Side-chain choices in a minibinder against a putative thioesterase

The starting design was a 63-residue minibinder, modelled with a helix and a strand lying against a putative thioesterase from Acaryochloridaceae. All structures and binding effects described here were computed, and none was measured.

Target sequence: MPQFFMNASPQGSSPWFEYPVWVQPCHTDYAGVVWHGSYLEWMEAARIAAFRSVGLEYSALVQLGCDLPVIDLSLRYQKAIRMGNEVIVKTRISKLDKVRLFWDQDIFCINTEKPCVLGRVTLVPVNSENGRILRTPPQALQDAIHQLIS

Starting design: SRDLIDEADDANHDLLQRLFRMQAEDPNDTIDVHARLVPNPDGPPGSLKALISITPTRHPKSQ

The two are predicted to dock like this:
């Protein structure tokens, strides 16, 4: 009998995956302030990198007929990020509730003690051709999630 | 995959960027954004739309 949980949801002390970003001019507006879209791109890249770190390429997931759209996104922007800042996106899976995959993503600037951005993102697996929720996601996705939660 | 905020209209994009520039000038401000998919009653059956909320909070400076 596994010690962990016999069908319980994963619990929220998963390790953080760190994704460094060097802020480039293309990430910023005319005043050198990061575009809102740049944050979202960094957060997506960080989630993809986290999956890759446990052996799941996003392209392989798509080839299995599965996509992971965002269905819920909460962001608290606490400090603007500027060109030249070095940024770390800290990313973890906080829980899996049925097929809803919850991520915590905190974005830090170098030399800051609290996050510049607090992010909470919910994904669901869908059939990539028709958009319907996959109640049984591909085994490769399930395995990657369990490795990231450990 | 596509982020919900990237599907917002130009007015939301411009508002967010203005708020970010104001925050760069006054680091006590915070901006909360919440976006979620909801059923779209004006679209085909089963269609979804993004519901987006942007809430700036201006904190008083310490005196």
């Amino acid at each position: 009998m596994p010690q962990f949980f016999m069908n319980a949801s994963p619990q929220g002390s998963s390790p953080w995956f760190e994704y460094p970003v060097w802020v480039q001019p293309c990430h910023t507006d005319y005043a050198g302030v990061v575009w809102h879209g740049s944050y979202l791109e960094w957060m997506e890249a960080a989630r993809i990198a986290a999956f890759r770190s446990v052996g799941l390429e996003y392209s392989a997931l798509v080839q299995l007929g599965c996509d992971l759209p965002v269905i819920d996104l909460s962001l608290r922007y606490q400090k603007a990020i500027r060109m030249g800042n070095e940024v770390i996106v800290k990313t973890r899976i906080s829980k899996l509730d049925k097929v809803r995959l919850f991520w915590d993503q905190d974005i830090f600037c170098i030399n800051t003690e609290k996050p510049c951005v607090l992010g909470r993102v919910t994904l669901v697996p869908v059939n990539s051709e028709n958009g319907r929720i996959l109640r049984t996601p591909p085994q490769a996705l399930q395995d990657a999630i369990h490795q990231l939660i450990s | 995959s596509r982020d919900l905020i990237d599907e917002a209209d130009d007015a939301n994009h411009d508002l967010l960027q203005r708020l970010f520039r104001m925050q760069a000038e006054d680091p006590n401000d915070t901006i909360d954004v919440h976006a979620r998919l909801v059923p779209n009653p004006d679209g085909p059956p089963g269609s979804l739309k993004a519901l987006i909320s942007i809430t700036p909070t201006r904190h008083p400076k310490s005196q």

The binder strand paired with a target strand, through backbone hydrogen bonds from binder I31, V33, A35 and L37 to target Y77, L75, L73 and I71. The binder helix set H13, L16, Q17 and F20 around target H36, while R21, Q23 and A24 reached nearby target loops. Each step mutated the baseline, meaning the best binder so far, and was judged against it.

The first step combined H13->Q with D32->W and was predicted to be strongly deleterious. On the helix, glutamine stayed against target H36 but lost histidine's hydrogen bond to it and contact with target W35. On the strand, tryptophan still touched target R76 but could not keep aspartate's salt bridge. Either loss could have mattered, and both mutations were dropped.

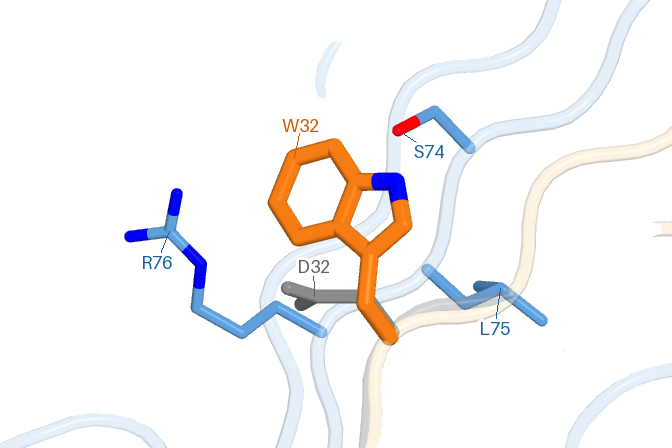
D32->W beside target S74, L75 and R76, with the old side chain gray, the new one orange and target residues blue. The close-ups each come from a single predicted structure, whose polar contacts are dashed; only those that persist from model to model count as bonds in the text.

With Q23->F and T30->V, the modelled interaction became much weaker. Helix residue Q23 had hydrogen-bonded to the backbone of target Y77 and A80 and rested against K79. Phenylalanine, which lacks the amide for such bonds, found no lasting contact, while the strand's new valine reached target R76. The lost bonds were a plausible cause, though not an isolated one, and the baseline stood.

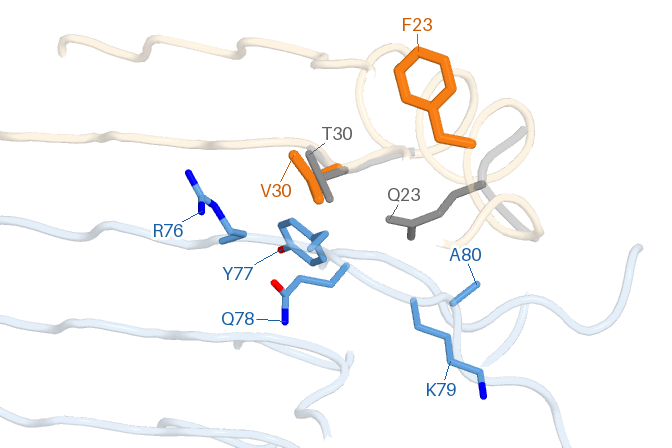
Q23->F and T30->V with target residues R76 through A80.

D29->L, on the binder strand, was predicted to be beneficial and entered the baseline. Both side chains only grazed target Y77 and Q78, but binder E25 gained a salt bridge to target R82. Removing the negative charge may therefore have helped indirectly, by changing how the neighboring end of the helix sat.

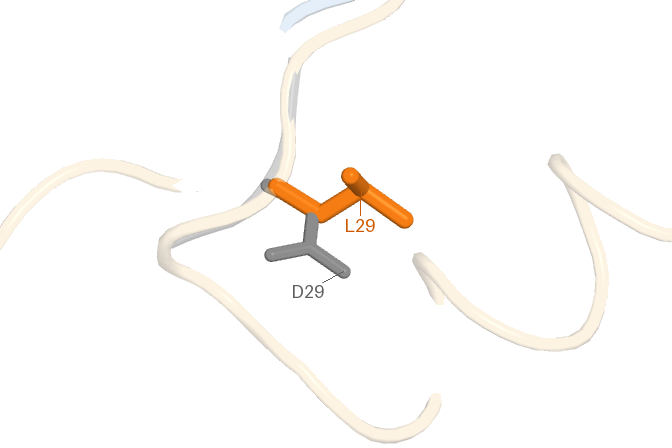
Binder D29->L, with no target residue near enough to be drawn.

F20->L was neutral in the prediction and was not adopted. The helix phenylalanine had nestled among target H36, Y39 and Y77, and leucine retained H36 and Y77. A smaller hydrophobic side chain apparently covered enough of this aromatic patch.

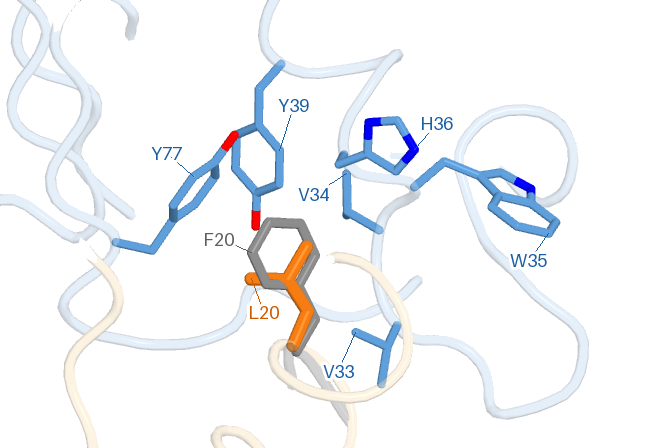
F20->L among target residues including H36, Y39 and Y77.

Pairing L4->F with V33->Y left the modelled interaction about as strong, so the baseline held. At helix position 4, phenylalanine gave up leucine's contacts with target V70, I71 and D72. On the strand, tyrosine preserved the backbone bond to target L75 and exchanged valine's contact with target Y77 for H36, L73 and L75. Gains and losses may have cancelled.

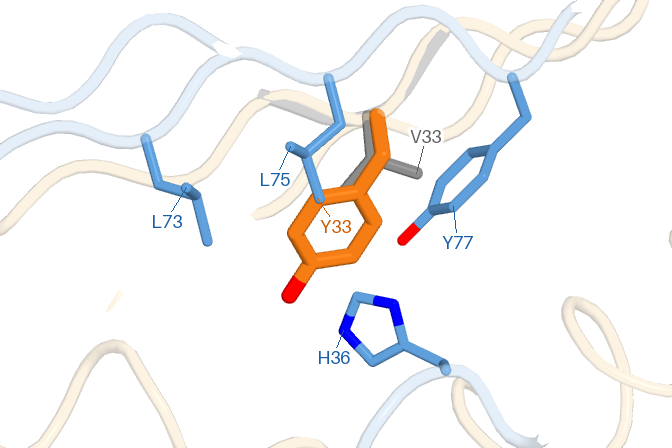
Binder V33->Y with target H36, L73, L75 and Y77.

The helix mutation I5->M was predicted to be neutral and was set aside. Methionine touched target L40 and L73 just as isoleucine had, consistent with these leucines accepting either a branched or a flexible nonpolar partner.

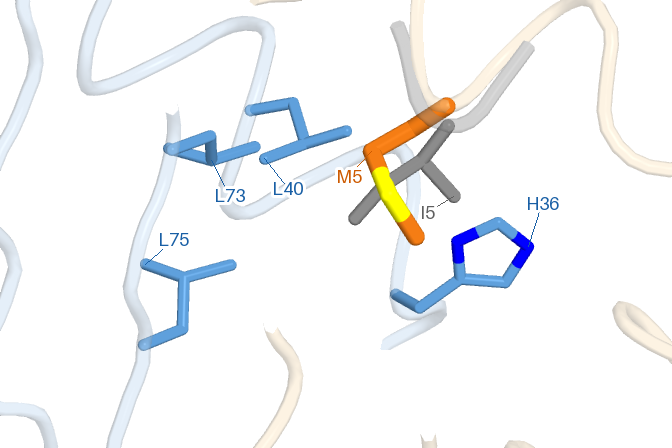
I5->M near target H36, L40, L73 and L75.

H13->D made no clear difference to predicted binding and was not kept. In this baseline the helix histidine only brushed target H36, whereas aspartate lay against it and formed a hydrogen bond. Binder I5 meanwhile lost contact with target L40.

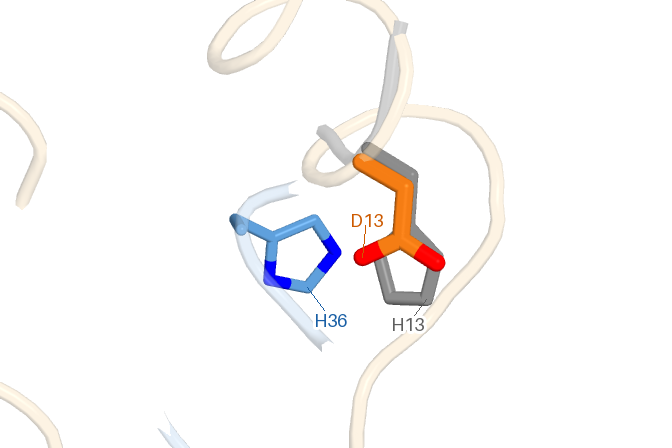
H13->D next to target H36.

H13->S was also computed to be neutral, leaving histidine in place. Serine likewise touched and hydrogen-bonded to target H36. Since neither a charged nor an uncharged partner helped, this bond probably added little; polar groups must give up bonds to water in order to pair.

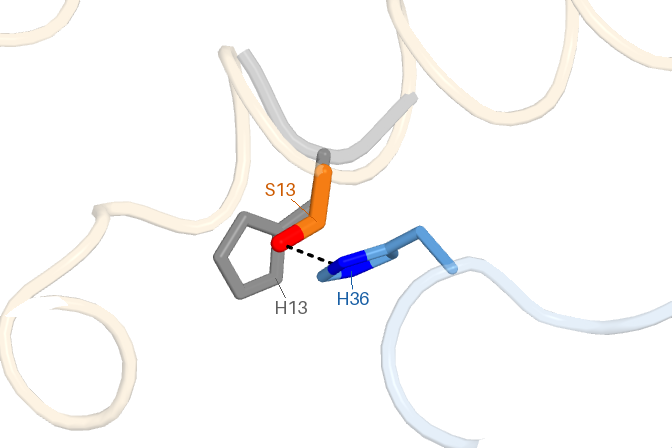
H13->S next to target H36.

After R36->W on the strand, the modelled interaction got stronger, and tryptophan was carried forward. Arginine had leaned on target D72, while tryptophan only skimmed I71 and D72, so local contacts did not explain the gain. Elsewhere, binder I5 left target L40 and took over V70 and I71 from binder L4, while binder D9 reached L40. The helix may have settled differently.

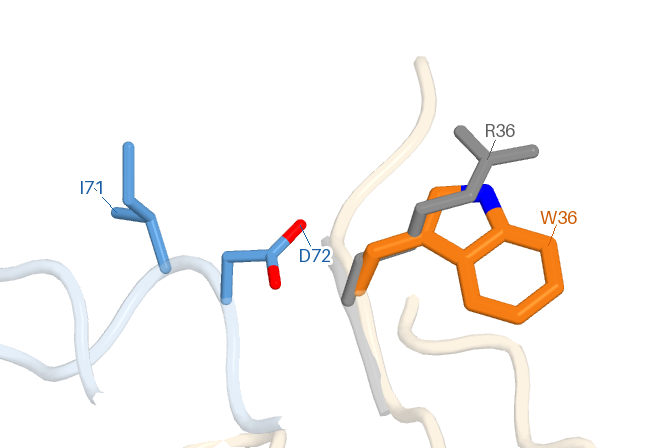
R36->W beside target I71 and D72.

A24->D, near the end of the helix, was predicted to be neutral and was not retained. Alanine's backbone hydrogen bond to target R82 gave way to a salt bridge with that arginine and contacts with target V33 and A80. The cost of partly burying a charge may have offset the attraction.

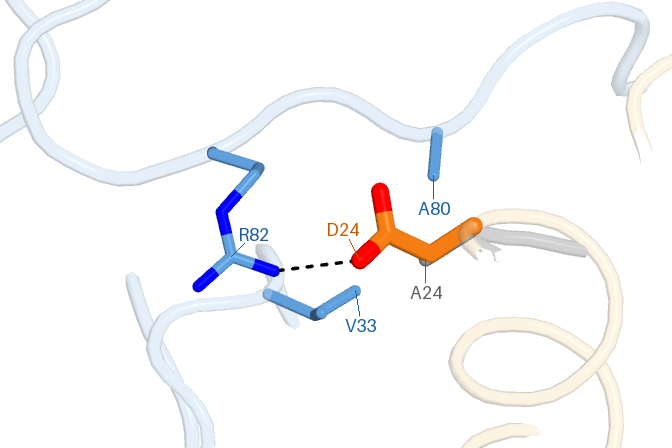
A24->D with target V33, A80 and R82.

Together, I5->M and T30->H were predicted to be deleterious and were discarded. Methionine kept target V70 but lost isoleucine's contacts with I71 and L73, while histidine pressed against target Q78, which threonine had scarcely reached. I5->M alone had been neutral on an earlier baseline, so the cause could have been the histidine, the altered surroundings of position 5, or both.

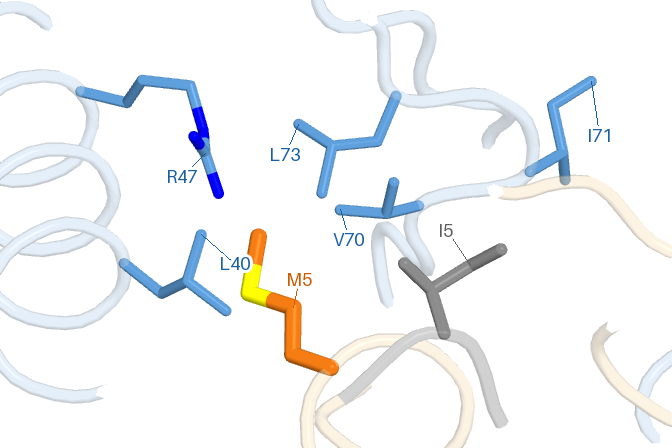
I5->M amid target residues including L40, V70, I71 and L73.

With R21->N, the modelled interaction was essentially unchanged, and arginine stayed. From the helix it had formed a salt bridge with target D29, hydrogen-bonded to Y30 and touched A31. Asparagine hydrogen-bonded to target D29 and touched target V33, suggesting that a polar partner could serve without a charge.

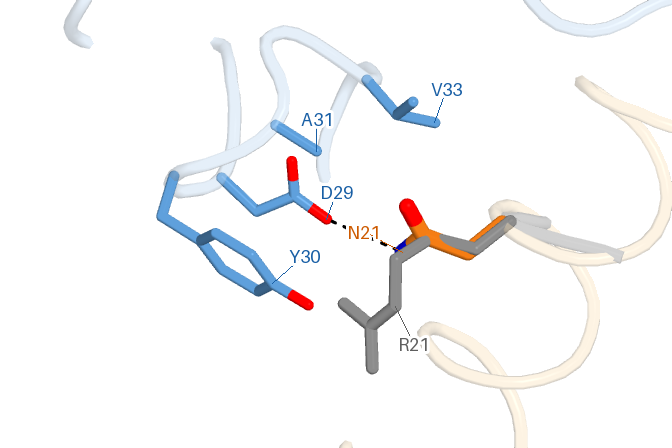
R21->N facing target D29, Y30, A31 and V33.

I31->Y weakened the modelled interaction and was rejected. Both strand residues made the backbone bond to target Y77 and lay against it, so the direct contacts offered no explanation. Binder D9 and Q17 both lost packing against target H36 as other contacts formed, hinting that the bulkier ring disturbed the helix.

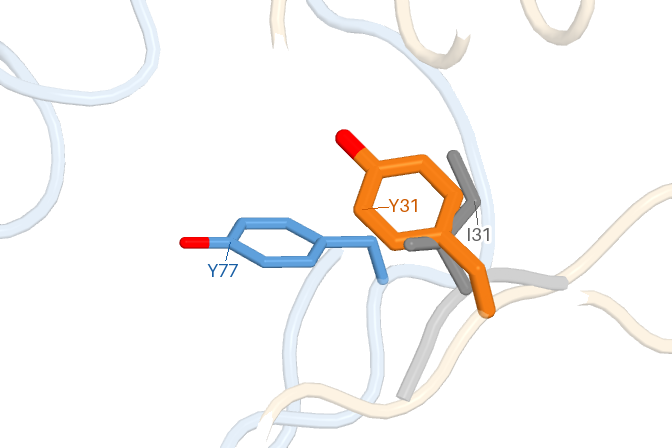
I31->Y alongside target Y77.

Binder V33->G was predicted to be deleterious, so valine remained. The backbone bond to target L75 survived, but contact with target Y77 vanished. Tyrosine here had also lost Y77, yet supplied other contacts. Glycine had no side chain to compensate, and its flexibility may also have destabilized the strand.

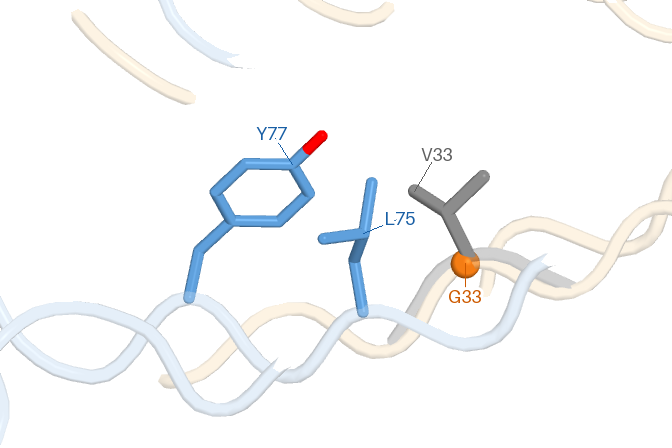
Binder V33->G with target L75 and Y77.

A35->T came out neutral in the computation and was not taken up. Either residue bonded to target L73 through the backbone. Threonine generally suits strands, but its side chain found no additional target contact here.

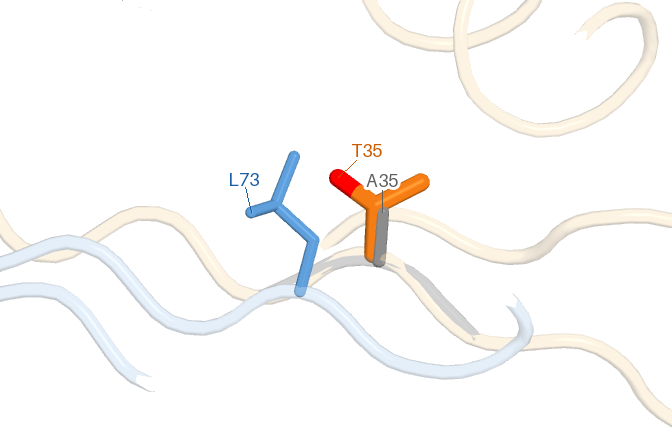
A35->T opposite target L73.

Combining L29->Y with T30->V left predicted binding about level and the baseline intact. Tyrosine, like leucine, hardly engaged target Y77 and Q78, while valine again reached target R76. This tolerance of valine pointed toward Q23->F as the likelier cause of the earlier large loss, without proving it.

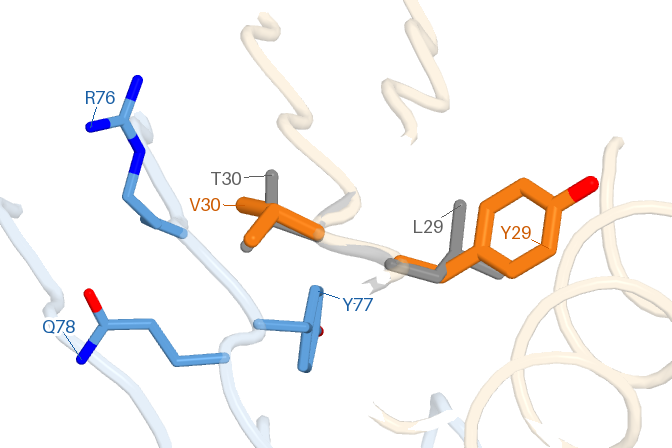
L29->Y and T30->V near target R76, Y77 and Q78.

The helix mutations D6->R and D9->F were jointly predicted to be beneficial, and both joined the baseline. Binder D6 had made only glancing contact with target L40, whereas arginine formed a salt bridge with target E41. Phenylalanine surrendered D9's hydrogen bond to target H36, stayed against H36 and L40, and extended to L73 and L75. Charge pairing and burial of these leucines were both plausible contributors, and the step did not separate them.

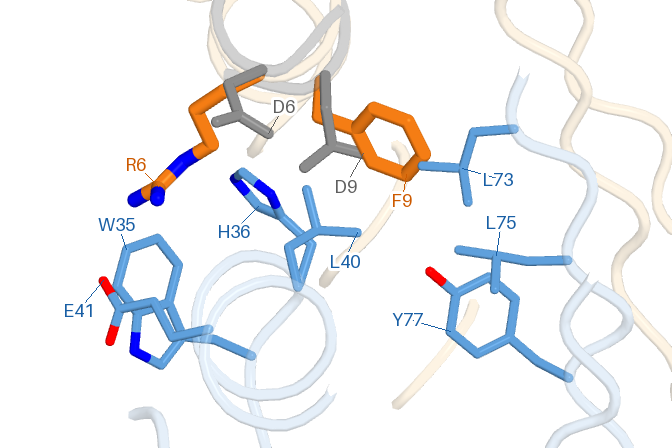
D6->R and D9->F with target residues including H36, L40, E41, L73 and L75.

Q17->M was predicted to be neutral, and glutamine was retained. It had hydrogen-bonded from the helix to target D29 and the backbone of H36. Methionine lost those bonds, stayed against target W35 and lay along target D29 and V33, so packing may have made up for polar bonding.

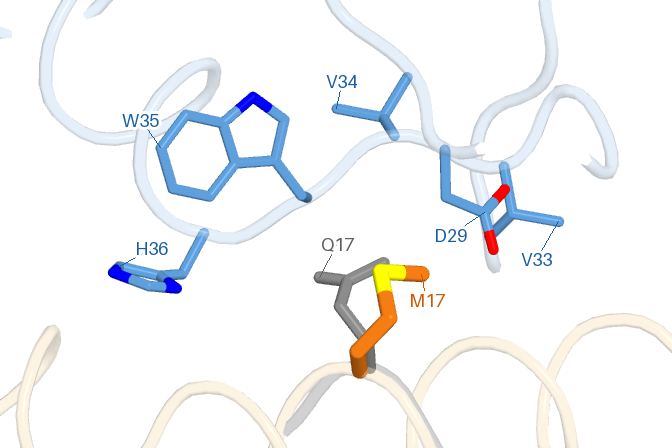
Q17->M with target D29 and V33 through H36.

The best design overall carried D6->R, D9->F, D29->L and R36->W. It was predicted to be far better than the start, with a confidently modelled interface.

Final design: SRDLIREAFDANHDLLQRLFRMQAEDPNLTIDVHAWLVPNPDGPPGSLKALISITPTRHPKSQ

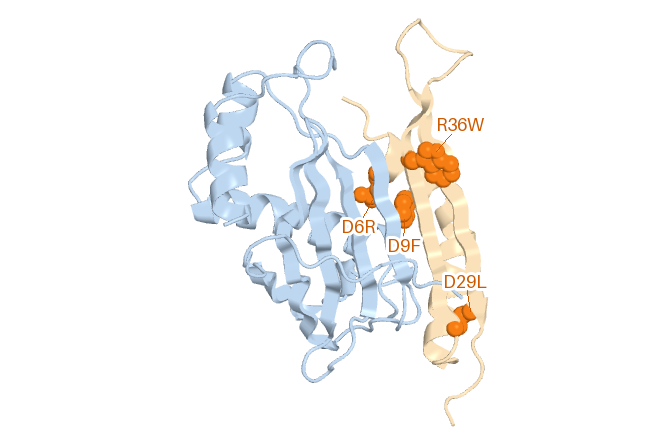
The final complex, with the target pale blue, the binder pale orange and side chains that differ from the start as orange spheres.

The predictions favored a binder strand paired with target I71 through Y77 by way of positions 31, 33, 35 and 37, with isoleucine at 31 and a side chain able to pack at 33. On the helix, they favored nonpolar residues at 5 and 20, and the combination of a positive charge at 6, facing target E41, with an aromatic ring at 9 over the target's leucines. Leucine at binder position 29 and tryptophan at 36 were preferred too, apparently for indirect reasons. Binder positions 13, 17, 21, 24 and 35 tolerated the single substitutions tried.

The predictions argued against tyrosine at binder position 31, glycine at 33, and methionine at 5 together with histidine at 30. The largest predicted losses came from paired mutations that included an aromatic replacement at 23 or 32. On that less direct evidence, they favored keeping a glutamine at 23 to bond with the target backbone and an acidic residue at 32 to meet target R76.